Scientist: The starting design is an antibody Fv against 4-carboxymuconolactone decarboxylase from Pseudomonadota.

Target: MVNNPGHQAFGDFAPAAADFTDRVLFGEVWERPQLNSRDRSLITITNLVSQYRINELGFHIKKGIENGLSKEEIIEVITHLAFYAGWPAAMSALNIAKNVFKDLDI

Starting design: VH: QVQLRESGPGLVKPSQTLSLTCTVSGDSISKGIHFWNWIRQRPGRGLEWIGYIFGKSTANYNPSLRSRIAISLETAKNQLSLRLSSVSAADTAIYYCARLDQIKSKKYHGLAFEFWGQGTLVTVSS VL: DIQMTQSPSSLSASVGDRVTITCRASHNNHNEVNWYQQKPGKAPKLLIYADSNLLSGVPSRFSGSGSRTDFTLTISSLQPEDFAAYYCQQKGSIQITFGQGTRLEIK

Structure prediction before any mutation:
């Protein structure tokens, strides 16, 4: 797996956690056939926005785009969640999304 | 219109590194929403995905070739590159660069290869 | 890893025939399938995206269908310019996989 975020983040520091992240989470859970990767990204973004998990949100917005979500769809998800997860959570998520889009030059 | 054109040596000796460049015209590779891919076709065989780079730095490779592949962007030159190390006769193929895009319609968005280079033949022979 | 198996591997047909090419995924991962045409010495050309959507400019005699593990490309009335190789393709989370191809030849 060339894209190995667990090892990039914690490879030397927490080798078991890095291995579980890359091998089990992304290599097995995200590859299970019951849901495709687009839907898995949508669910994950929704949960991170709703639980105010800002530190992980940027990575998953970028991964969502890689999995077929559009910029417009991500903005719509966050806008929708303002009415279910709360306005401050949605505003924080919009700021993260804006920065991700800026970094991707979109 | 966006156009892609592969270039590089037509002949590479076994055990050396194959290096190819894809020059992009009519659009900028610095936009982070495109998947810049290498795809090859060995003689008498079908299409084989080599890998892509997405978002300027996220690279993903075919597991069967992963240890030998490096794909990168040179944004100043508007170029995509491929390096494939330790080549053998099995790496003789036509190499294509291709852009994977969201194909937008009123109802659907889908990722597909709409834009391809013309391909370049690389022969690995001593 | 998912495998995409096309049937038949090669096919002979006449102008005017209805042709069906199938693509079977080794398991259902809920990903969509694209179809490409490739003529000798040329790069592949996108025909169908997201299972059944015809790319603008592609003749309406081409259609795509299927779901889960079984996908089909159909040419309703074969024309001389349709003799080519055809490939299905799917993208998962990371990997992009092509079928092995189907060569459609004149009878």
């Amino acid at each position: 797996m060339v894209n190995n975020p667990g090892h990039q983040a914690f490879g030397d520091f927490a080798p078991a956690a890095a291995d579980f992240t890359d091998r089990v989470l992304f290599g097995e859970v995200w590859e299970r056939p019951q849901l495709n990767s687009r839907d898995r990204s949508l669910i994950t973004i929704t949960n991170l926005v709703s639980q105010y998990r800002i530190n992980e949100l940027g990575f998953h917005i970028k991964k969502g785009i890689e999995n077929g979500l559009s910029k417009e769809e991500i903005i719509e998800v966050i806008t929708h969640l303002a009415f279910y997860a709360g306005w401050p959570a949605a505003m924080s998520a919009l700021n993260i999304a804006k920065n991700v889009f800026k970094d991707l030059d979109i | 219109q966006v156009q892609l054109r592969e270039s590089g040596p037509g002949l590479v000796k076994p055990s050396q590194t194959l290096s190819l460049t894809c020059t992009v015209s009519g659009d900028s590779i610095s936009k982070g929403i495109h998947f810049w891919n290498w795809i090859r076709q060995r003689p008498g065989r079908g299409l084989e995905w080599i890998g892509y780079i997405f978002g300027k730095s996220t690279a993903n490779y075919n597991p069967s070739l992963r240890s030998r592949i490096a794909i990168s962007l040179e944004t100043a030159k508007n170029q995509l590159s491929l390096r494939l190390s330790s080549v053998s006769a099995a790496d003789t193929a036509i190499y294509y660069c291709a852009r994977l895009d969201q194909i937008k319609s009123k109802k659907y968005h889908g990722l597909a290869f709409e834009f391809w280079g013309q391909g370049t033949l690389v022969t690995v022979s001593s | 890893d998912i495998q995409m198996t096309q049937s038949p591997s090669s096919l002979s047909a006449s102008v005017g025939d209805r042709v069906t090419i199938t693509c079977r995924a080794s398991h259902n991962n809920h990903n969509e399938v694209n179809w490409y045409q490739q003529k000798p010495g040329k790069a592949p050309k996108l025909l169908i995206y997201a299972d059944s959507n015809l790319l603008s400019g592609v003749p309406s005699r081409f259609s795509g269908s299927g779901s889960r593990t079984d996908f089909t490309l159909t040419i309703s009335s074969l024309q001389p310019e349709d003799f080519a190789a055809y490939y299905c393709q799917q993208k998962g989370s990371i990997q992009i996989t092509f079928g092995q191809g189907t060569r459609l030849e004149i009878k």

With each chain numbered sequentially, how does it sit?

Colleague: All structures and binding outcomes here are computed predictions, not measurements. VH covers the target helix carrying K62, I65 and E66, and reaches both ends of the target chain. VH Y52 and N60 hydrogen-bond to E66. VL lies along the target's P33–N36 loop. This design is our first template, meaning the best so far.

Scientist: VH S30 grazes target L104 and D105, while VH F54 rests on K62, I65 and E66. Assume S30→Y and F54→L are introduced. Is binding predicted to drop?

Colleague: Yes, and the model cannot place this variant reliably. Losing the broad ring against the helix may hurt, but either replacement could be responsible.

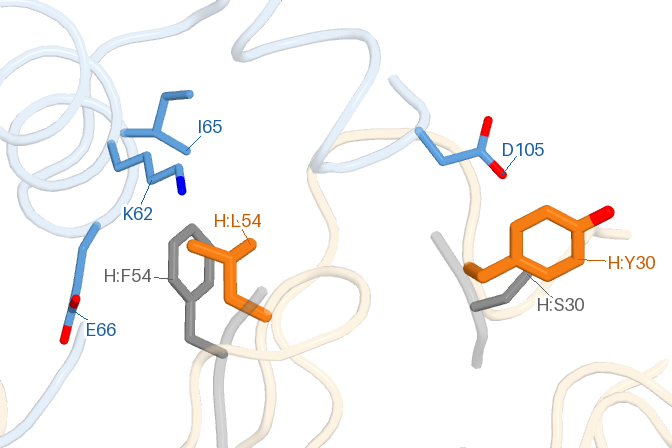
VH F54→L and S30→Y by target K62, I65, E66 and D105, with old side chains gray, new ones orange and target residues blue. Dashes in these pictures mark polar contacts in a single prediction; a bond that most other predictions lack is treated as absent in the text.

Scientist: VL H30 hydrogen-bonds to the backbone of target P33 and Q34, and touches Q34 and N36. What is the expected outcome of H30→L?

Colleague: Probably unchanged binding, so the template stays. Leucine loses those bonds but lies against Q34, L35 and N36, keeping a backbone bond to N36. The packing may compensate.

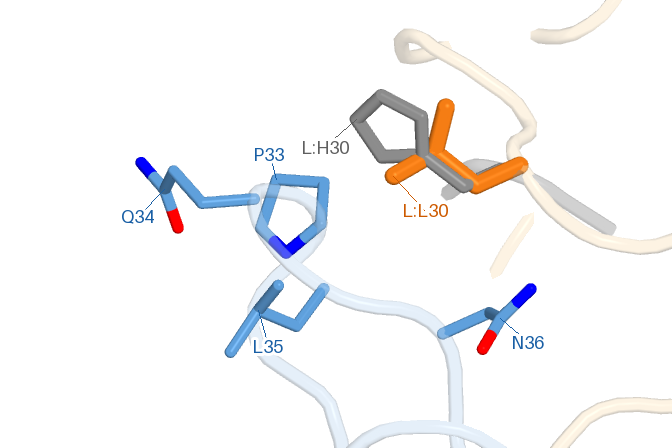
VL H30→L by target P33–N36.

Scientist: VH I33 contacts target I106, and VH L111 contacts G68. Which direction does predicted binding move with I33→M and L111→K?

Colleague: Downward, with no dependable placement. Methionine may fit less snugly, or lysine's charge may be poorly accommodated.

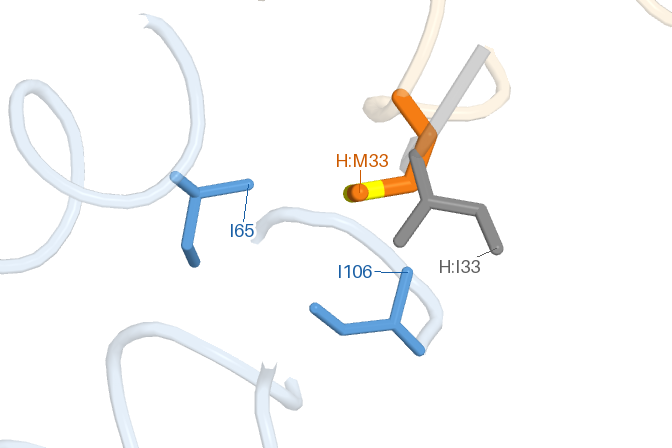
VH I33→M by target I65 and I106.

Scientist: VH G32 forms a backbone-to-backbone hydrogen bond with target L104. Assume G32→S. Is binding predicted to drop?

Colleague: Yes, and the docking becomes uncertain. That close approach may require glycine's small size or backbone freedom.

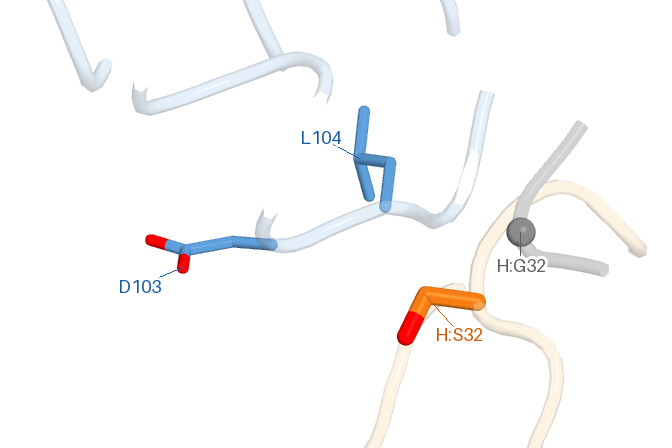
VH G32→S by target D103 and L104.

Scientist: VL S93 brushes target E31, S37, K63 and N67. What do you expect from S93→L?

Colleague: Probably diminished binding, with no clear arrangement predicted. A larger, greasy side chain likely suits these polar neighbors poorly.

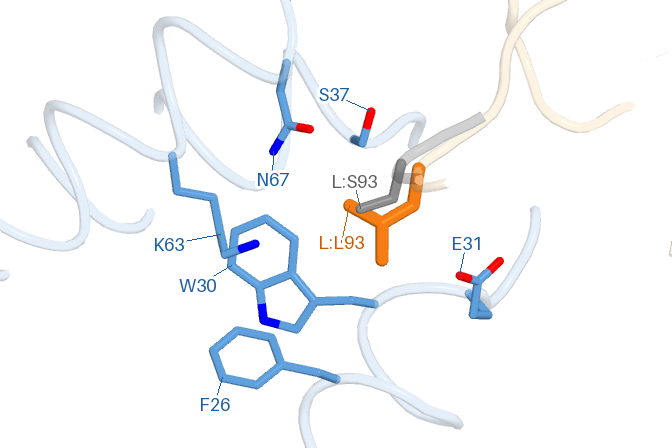
VL S93→L by target F26, W30, E31, S37, K63 and N67.

Scientist: VH G55 skims target K62 and L104, and VH Y61 leans on V2. Where does predicted binding go with G55→W and Y61→L?

Colleague: Downward, and the complex is poorly defined. Tryptophan may crowd the interface, though losing the tyrosine could also matter.

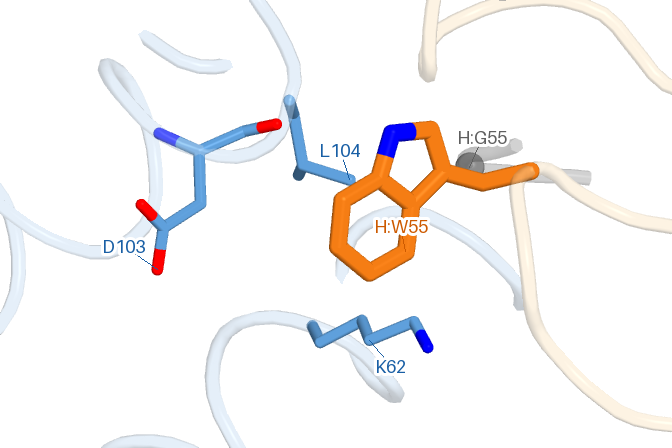
VH G55→W by target K62, D103 and L104.

Scientist: Suppose VH I33→N and F54→M replace the side chains against target I106 and the helix, respectively. Is binding predicted to drop?

Colleague: Yes, with no trustworthy fit. Asparagine is a polar partner for isoleucine, and methionine lacks a flat ring, so either could weaken the packing.

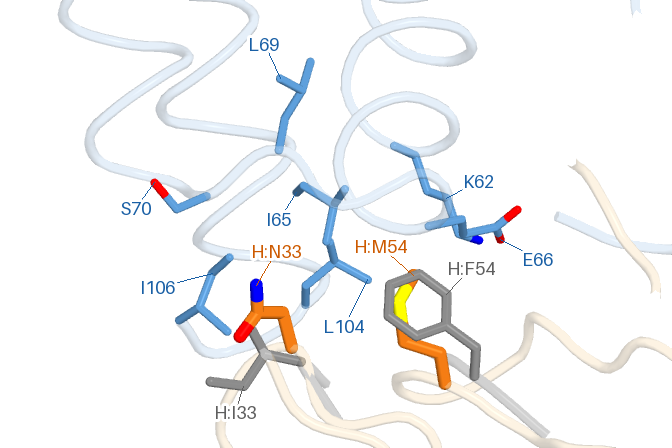
VH F54→M and I33→N by target K62, I65, E66, L69, S70, L104 and I106.

Scientist: What is the expected outcome of VL H30→Y, at the histidine bonded to the target's P33–N36 loop?

Colleague: Probably weaker binding, and the placement is unreliable. Since leucine is tolerated, tyrosine's size is a likelier problem than the loss of histidine's bonds.

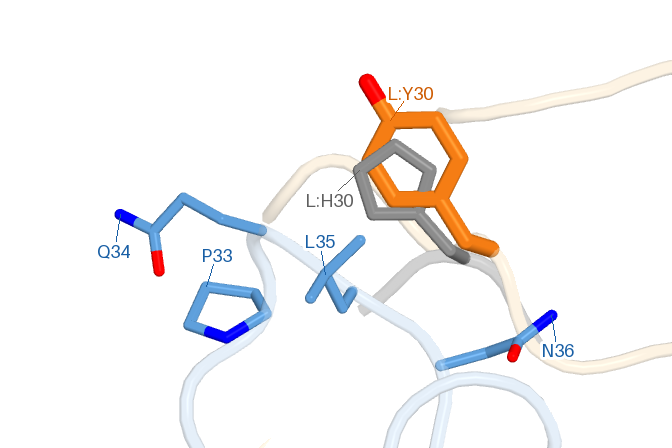
VL H30→Y by target P33–N36.

Scientist: VH T58 hydrogen-bonds to target K62. Which way does predicted binding move with T58→D plus VL H30→G at that same loop?

Colleague: Downward, without a settled position. Aspartate could pair with K62 but might be repelled by E66, while glycine gives up side-chain packing. The effects cannot be separated.

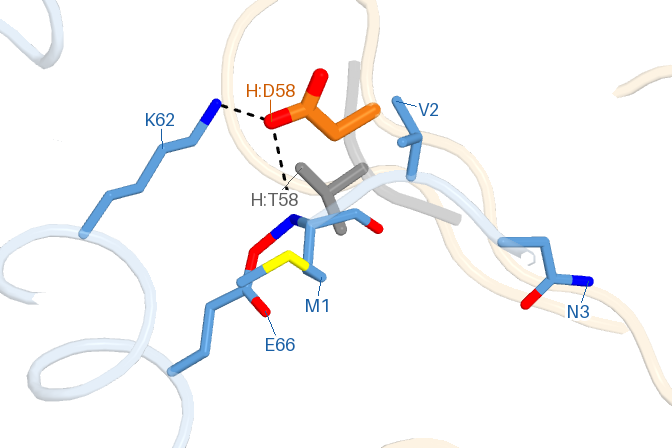
VH T58→D by target M1, V2, N3, K62 and E66.

Scientist: VL N31 lightly touches target N36 and S37. Assume N31→D. Is binding predicted to drop?

Colleague: No, it is predicted to stay level, and the template is still the starting design. Aspartate only brushes N36, so its charge apparently matters little.

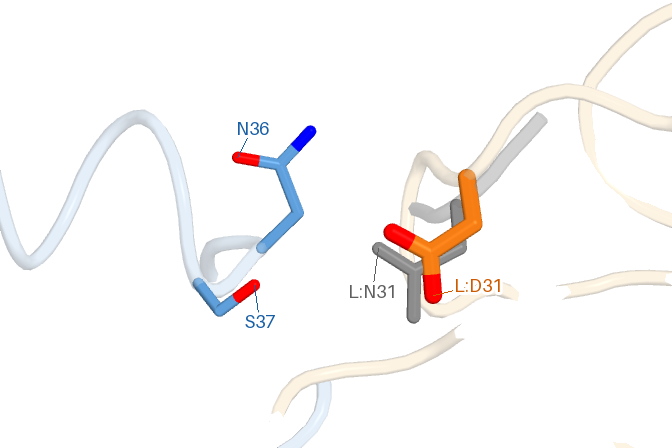
VL N31→D by target N36 and S37.

Scientist: VH F35 sits against target E66. What is the expected outcome of F35→L?

Colleague: Probably much improved binding, and this becomes the template. Leucine still contacts E66. VH Q102 moves its hydrogen bond from the G68 backbone to that of I65 and lies against G68, while VL K91 loses its bond to the E66 backbone. The smaller side chain may let the helix seat better.

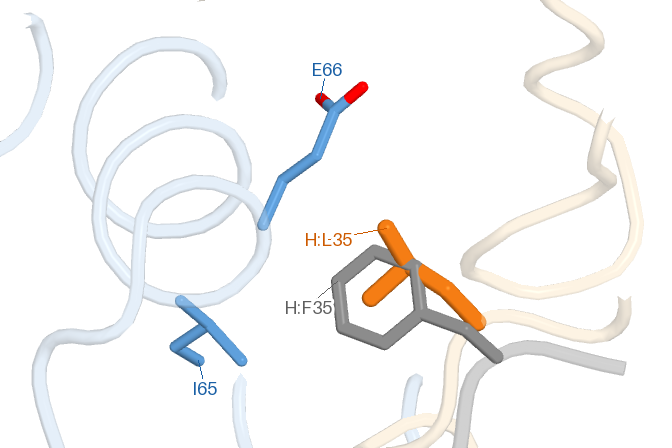
VH F35→L by target I65 and E66.

Scientist: VH G32 bonds to target L104, and VH F54 covers the helix. Which direction does predicted binding take with G32→W and F54→N?

Colleague: Sharply downward, with no credible docking. Even serine is unfavorable at 32, so tryptophan plausibly clashes, and asparagine may add to the loss by removing the ring.

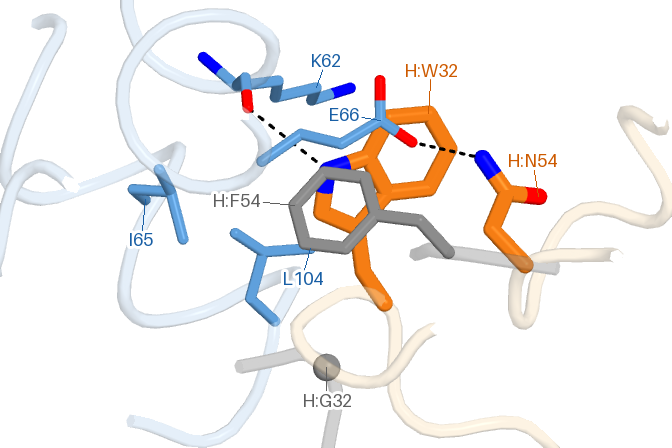
VH F54→N and G32→W by target K62, I65, E66 and L104.

Scientist: VH L100 has no lasting target contact, and VL G92 grazes S37. Assume L100→M and G92→T. Is binding predicted to drop?

Colleague: No, it is predicted to rise, and both enter the template. VL T92 hydrogen-bonds to target E31, and VL I94 settles against it. VH N60 gains a bond to N3, while VL H30 loses its bond to Q34. A hydroxyl suits E31's carboxylate, though VH M100, still without steady contact, could contribute indirectly.

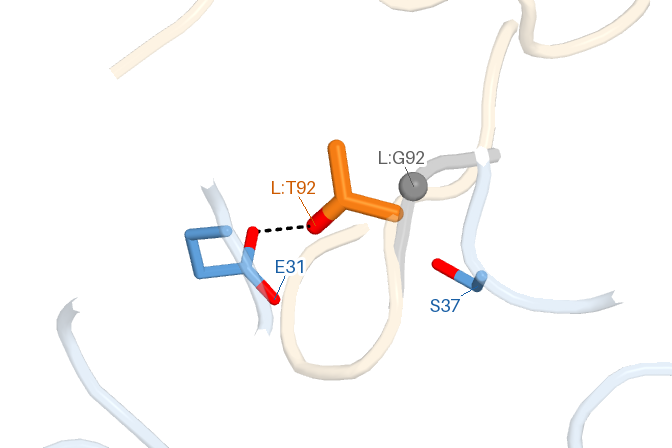
VL G92→T by target E31 and S37.

Scientist: VH S57 skims target Q8, and VH Y108 makes no consistent contact. What is expected from S57→H and Y108→G?

Colleague: Probably improved binding, so both join the template. VH H57 rests on target K62 and L104, and VH G108 brushes E73. VH K31 gains a bond to the D103 backbone and VH T58 one to E66, while VH R66 leaves V2. The ring may fill space that serine leaves open, but neither replacement is tested alone.

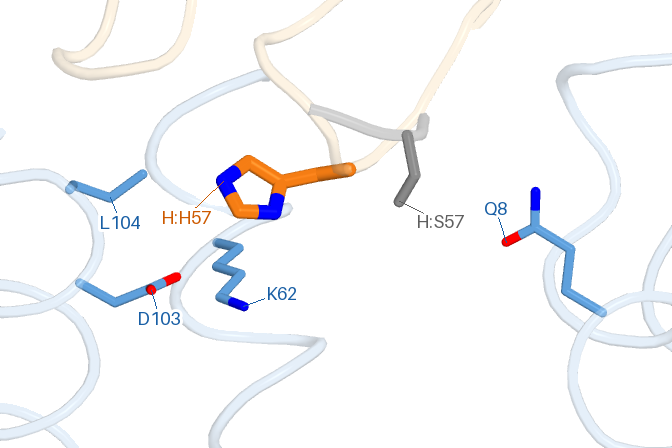
VH S57→H by target Q8, K62, D103 and L104.

Scientist: With VH H57 there, VH Q102 now bonds to the backbone of target I65 and L69. Where does predicted binding move with H57→Y and Q102→T?

Colleague: Downward, so the template holds. Tyrosine keeps the K62 and L104 contacts, but threonine only grazes I65 and G68. VH K31 loses its D103 bond, while VH I33 gains contact with L104. Threonine may be too short to replace glutamine, though tyrosine could share the blame.

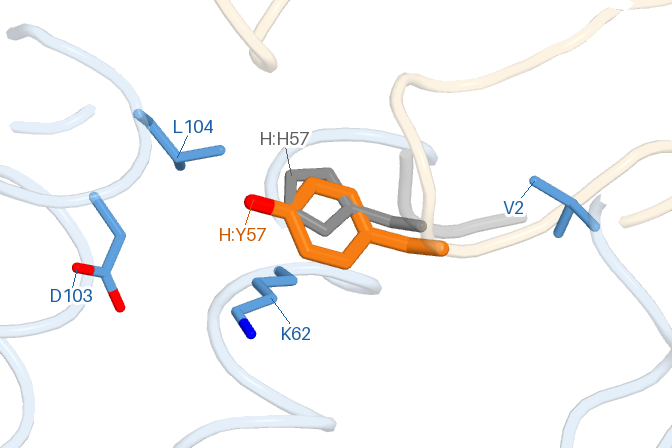
VH H57→Y by target V2, K62, D103 and L104.

Scientist: VL H30 now lies against target Q34 and N36. Assume H30→M. Is binding predicted to drop?

Colleague: Yes, so histidine stays. Methionine keeps the backbone bond to N36 but trades Q34 for L35, and VH H57 loses contact with L104. Histidine and leucine both reach Q34, which may matter, although leucine's result comes from an earlier template.

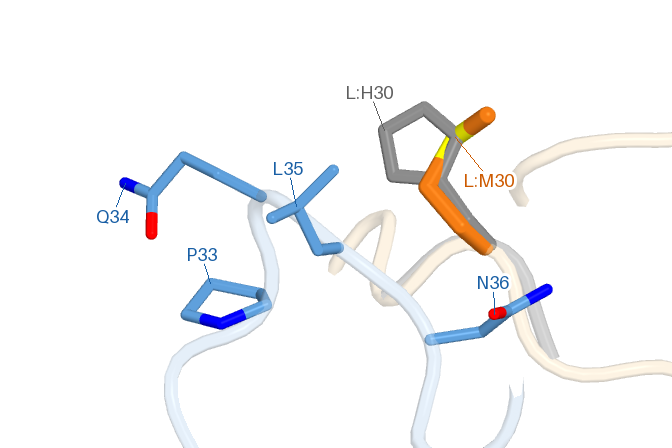
VL H30→M by target P33–N36.

Scientist: VH A59 touches target V2, and VH N60 hydrogen-bonds to E66. What is the expected outcome of A59→T and N60→D?

Colleague: Probably greatly diminished binding. Threonine only skims V2 and N3, and aspartate puts a negative charge beside E66. VH K31 loses its D103 and D105 contacts, and VH I33 leaves I65. Repulsion is the likeliest cause, though the replacements are not separated.

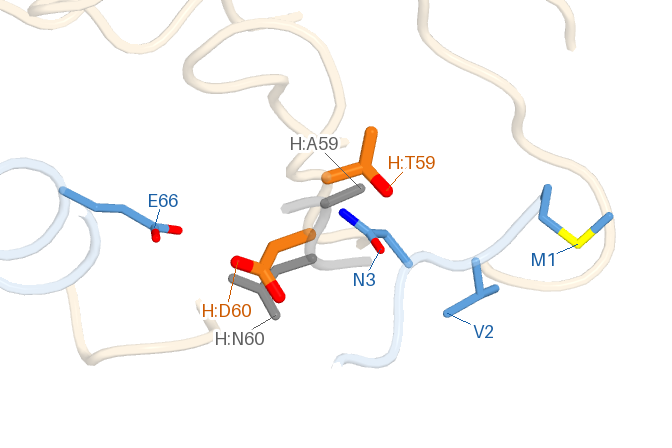
VH A59→T and N60→D by target M1, V2, N3 and E66.

Scientist: Which design comes out best?

Colleague: The one carrying VH F35→L, S57→H, L100→M and Y108→G with VL G92→T. Its modelled interface is confident, and it is predicted to bind far better than the starting design.

Final design: VH: QVQLRESGPGLVKPSQTLSLTCTVSGDSISKGIHLWNWIRQRPGRGLEWIGYIFGKHTANYNPSLRSRIAISLETAKNQLSLRLSSVSAADTAIYYCARMDQIKSKKGHGLAFEFWGQGTLVTVSS VL: DIQMTQSPSSLSASVGDRVTITCRASHNNHNEVNWYQQKPGKAPKLLIYADSNLLSGVPSRFSGSGSRTDFTLTISSLQPEDFAAYYCQQKTSIQITFGQGTRLEIK

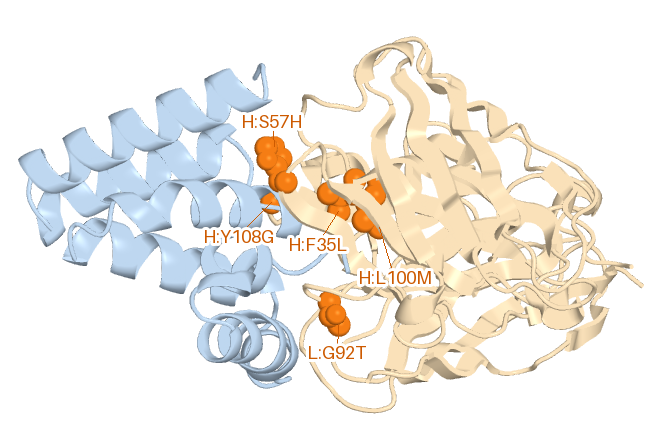
The whole final complex, with the target pale blue, the binder pale orange and side chains that differ from the start as orange spheres.

Scientist: What does this target want from a binder?

Colleague: The predictions favor neutral hydrogen-bond partners around target E66, supplied by VH Y52, T58 and N60, with leucine over phenylalanine at VH 35. The best design also keeps rings at VH 54 and 57 against K62 and L104, isoleucine at VH 33 against I65 and I106, and VH Q102 reaching the target backbone, though these positions are only tested in paired replacements.

In VL, the predictions favor small hydroxyl side chains at 92 and 93 near target E31, and histidine, or perhaps leucine, at 30. They disfavor replacing VH G32, leucine at VL 93, tyrosine or methionine at VL 30, and probably negative charge beside target E66.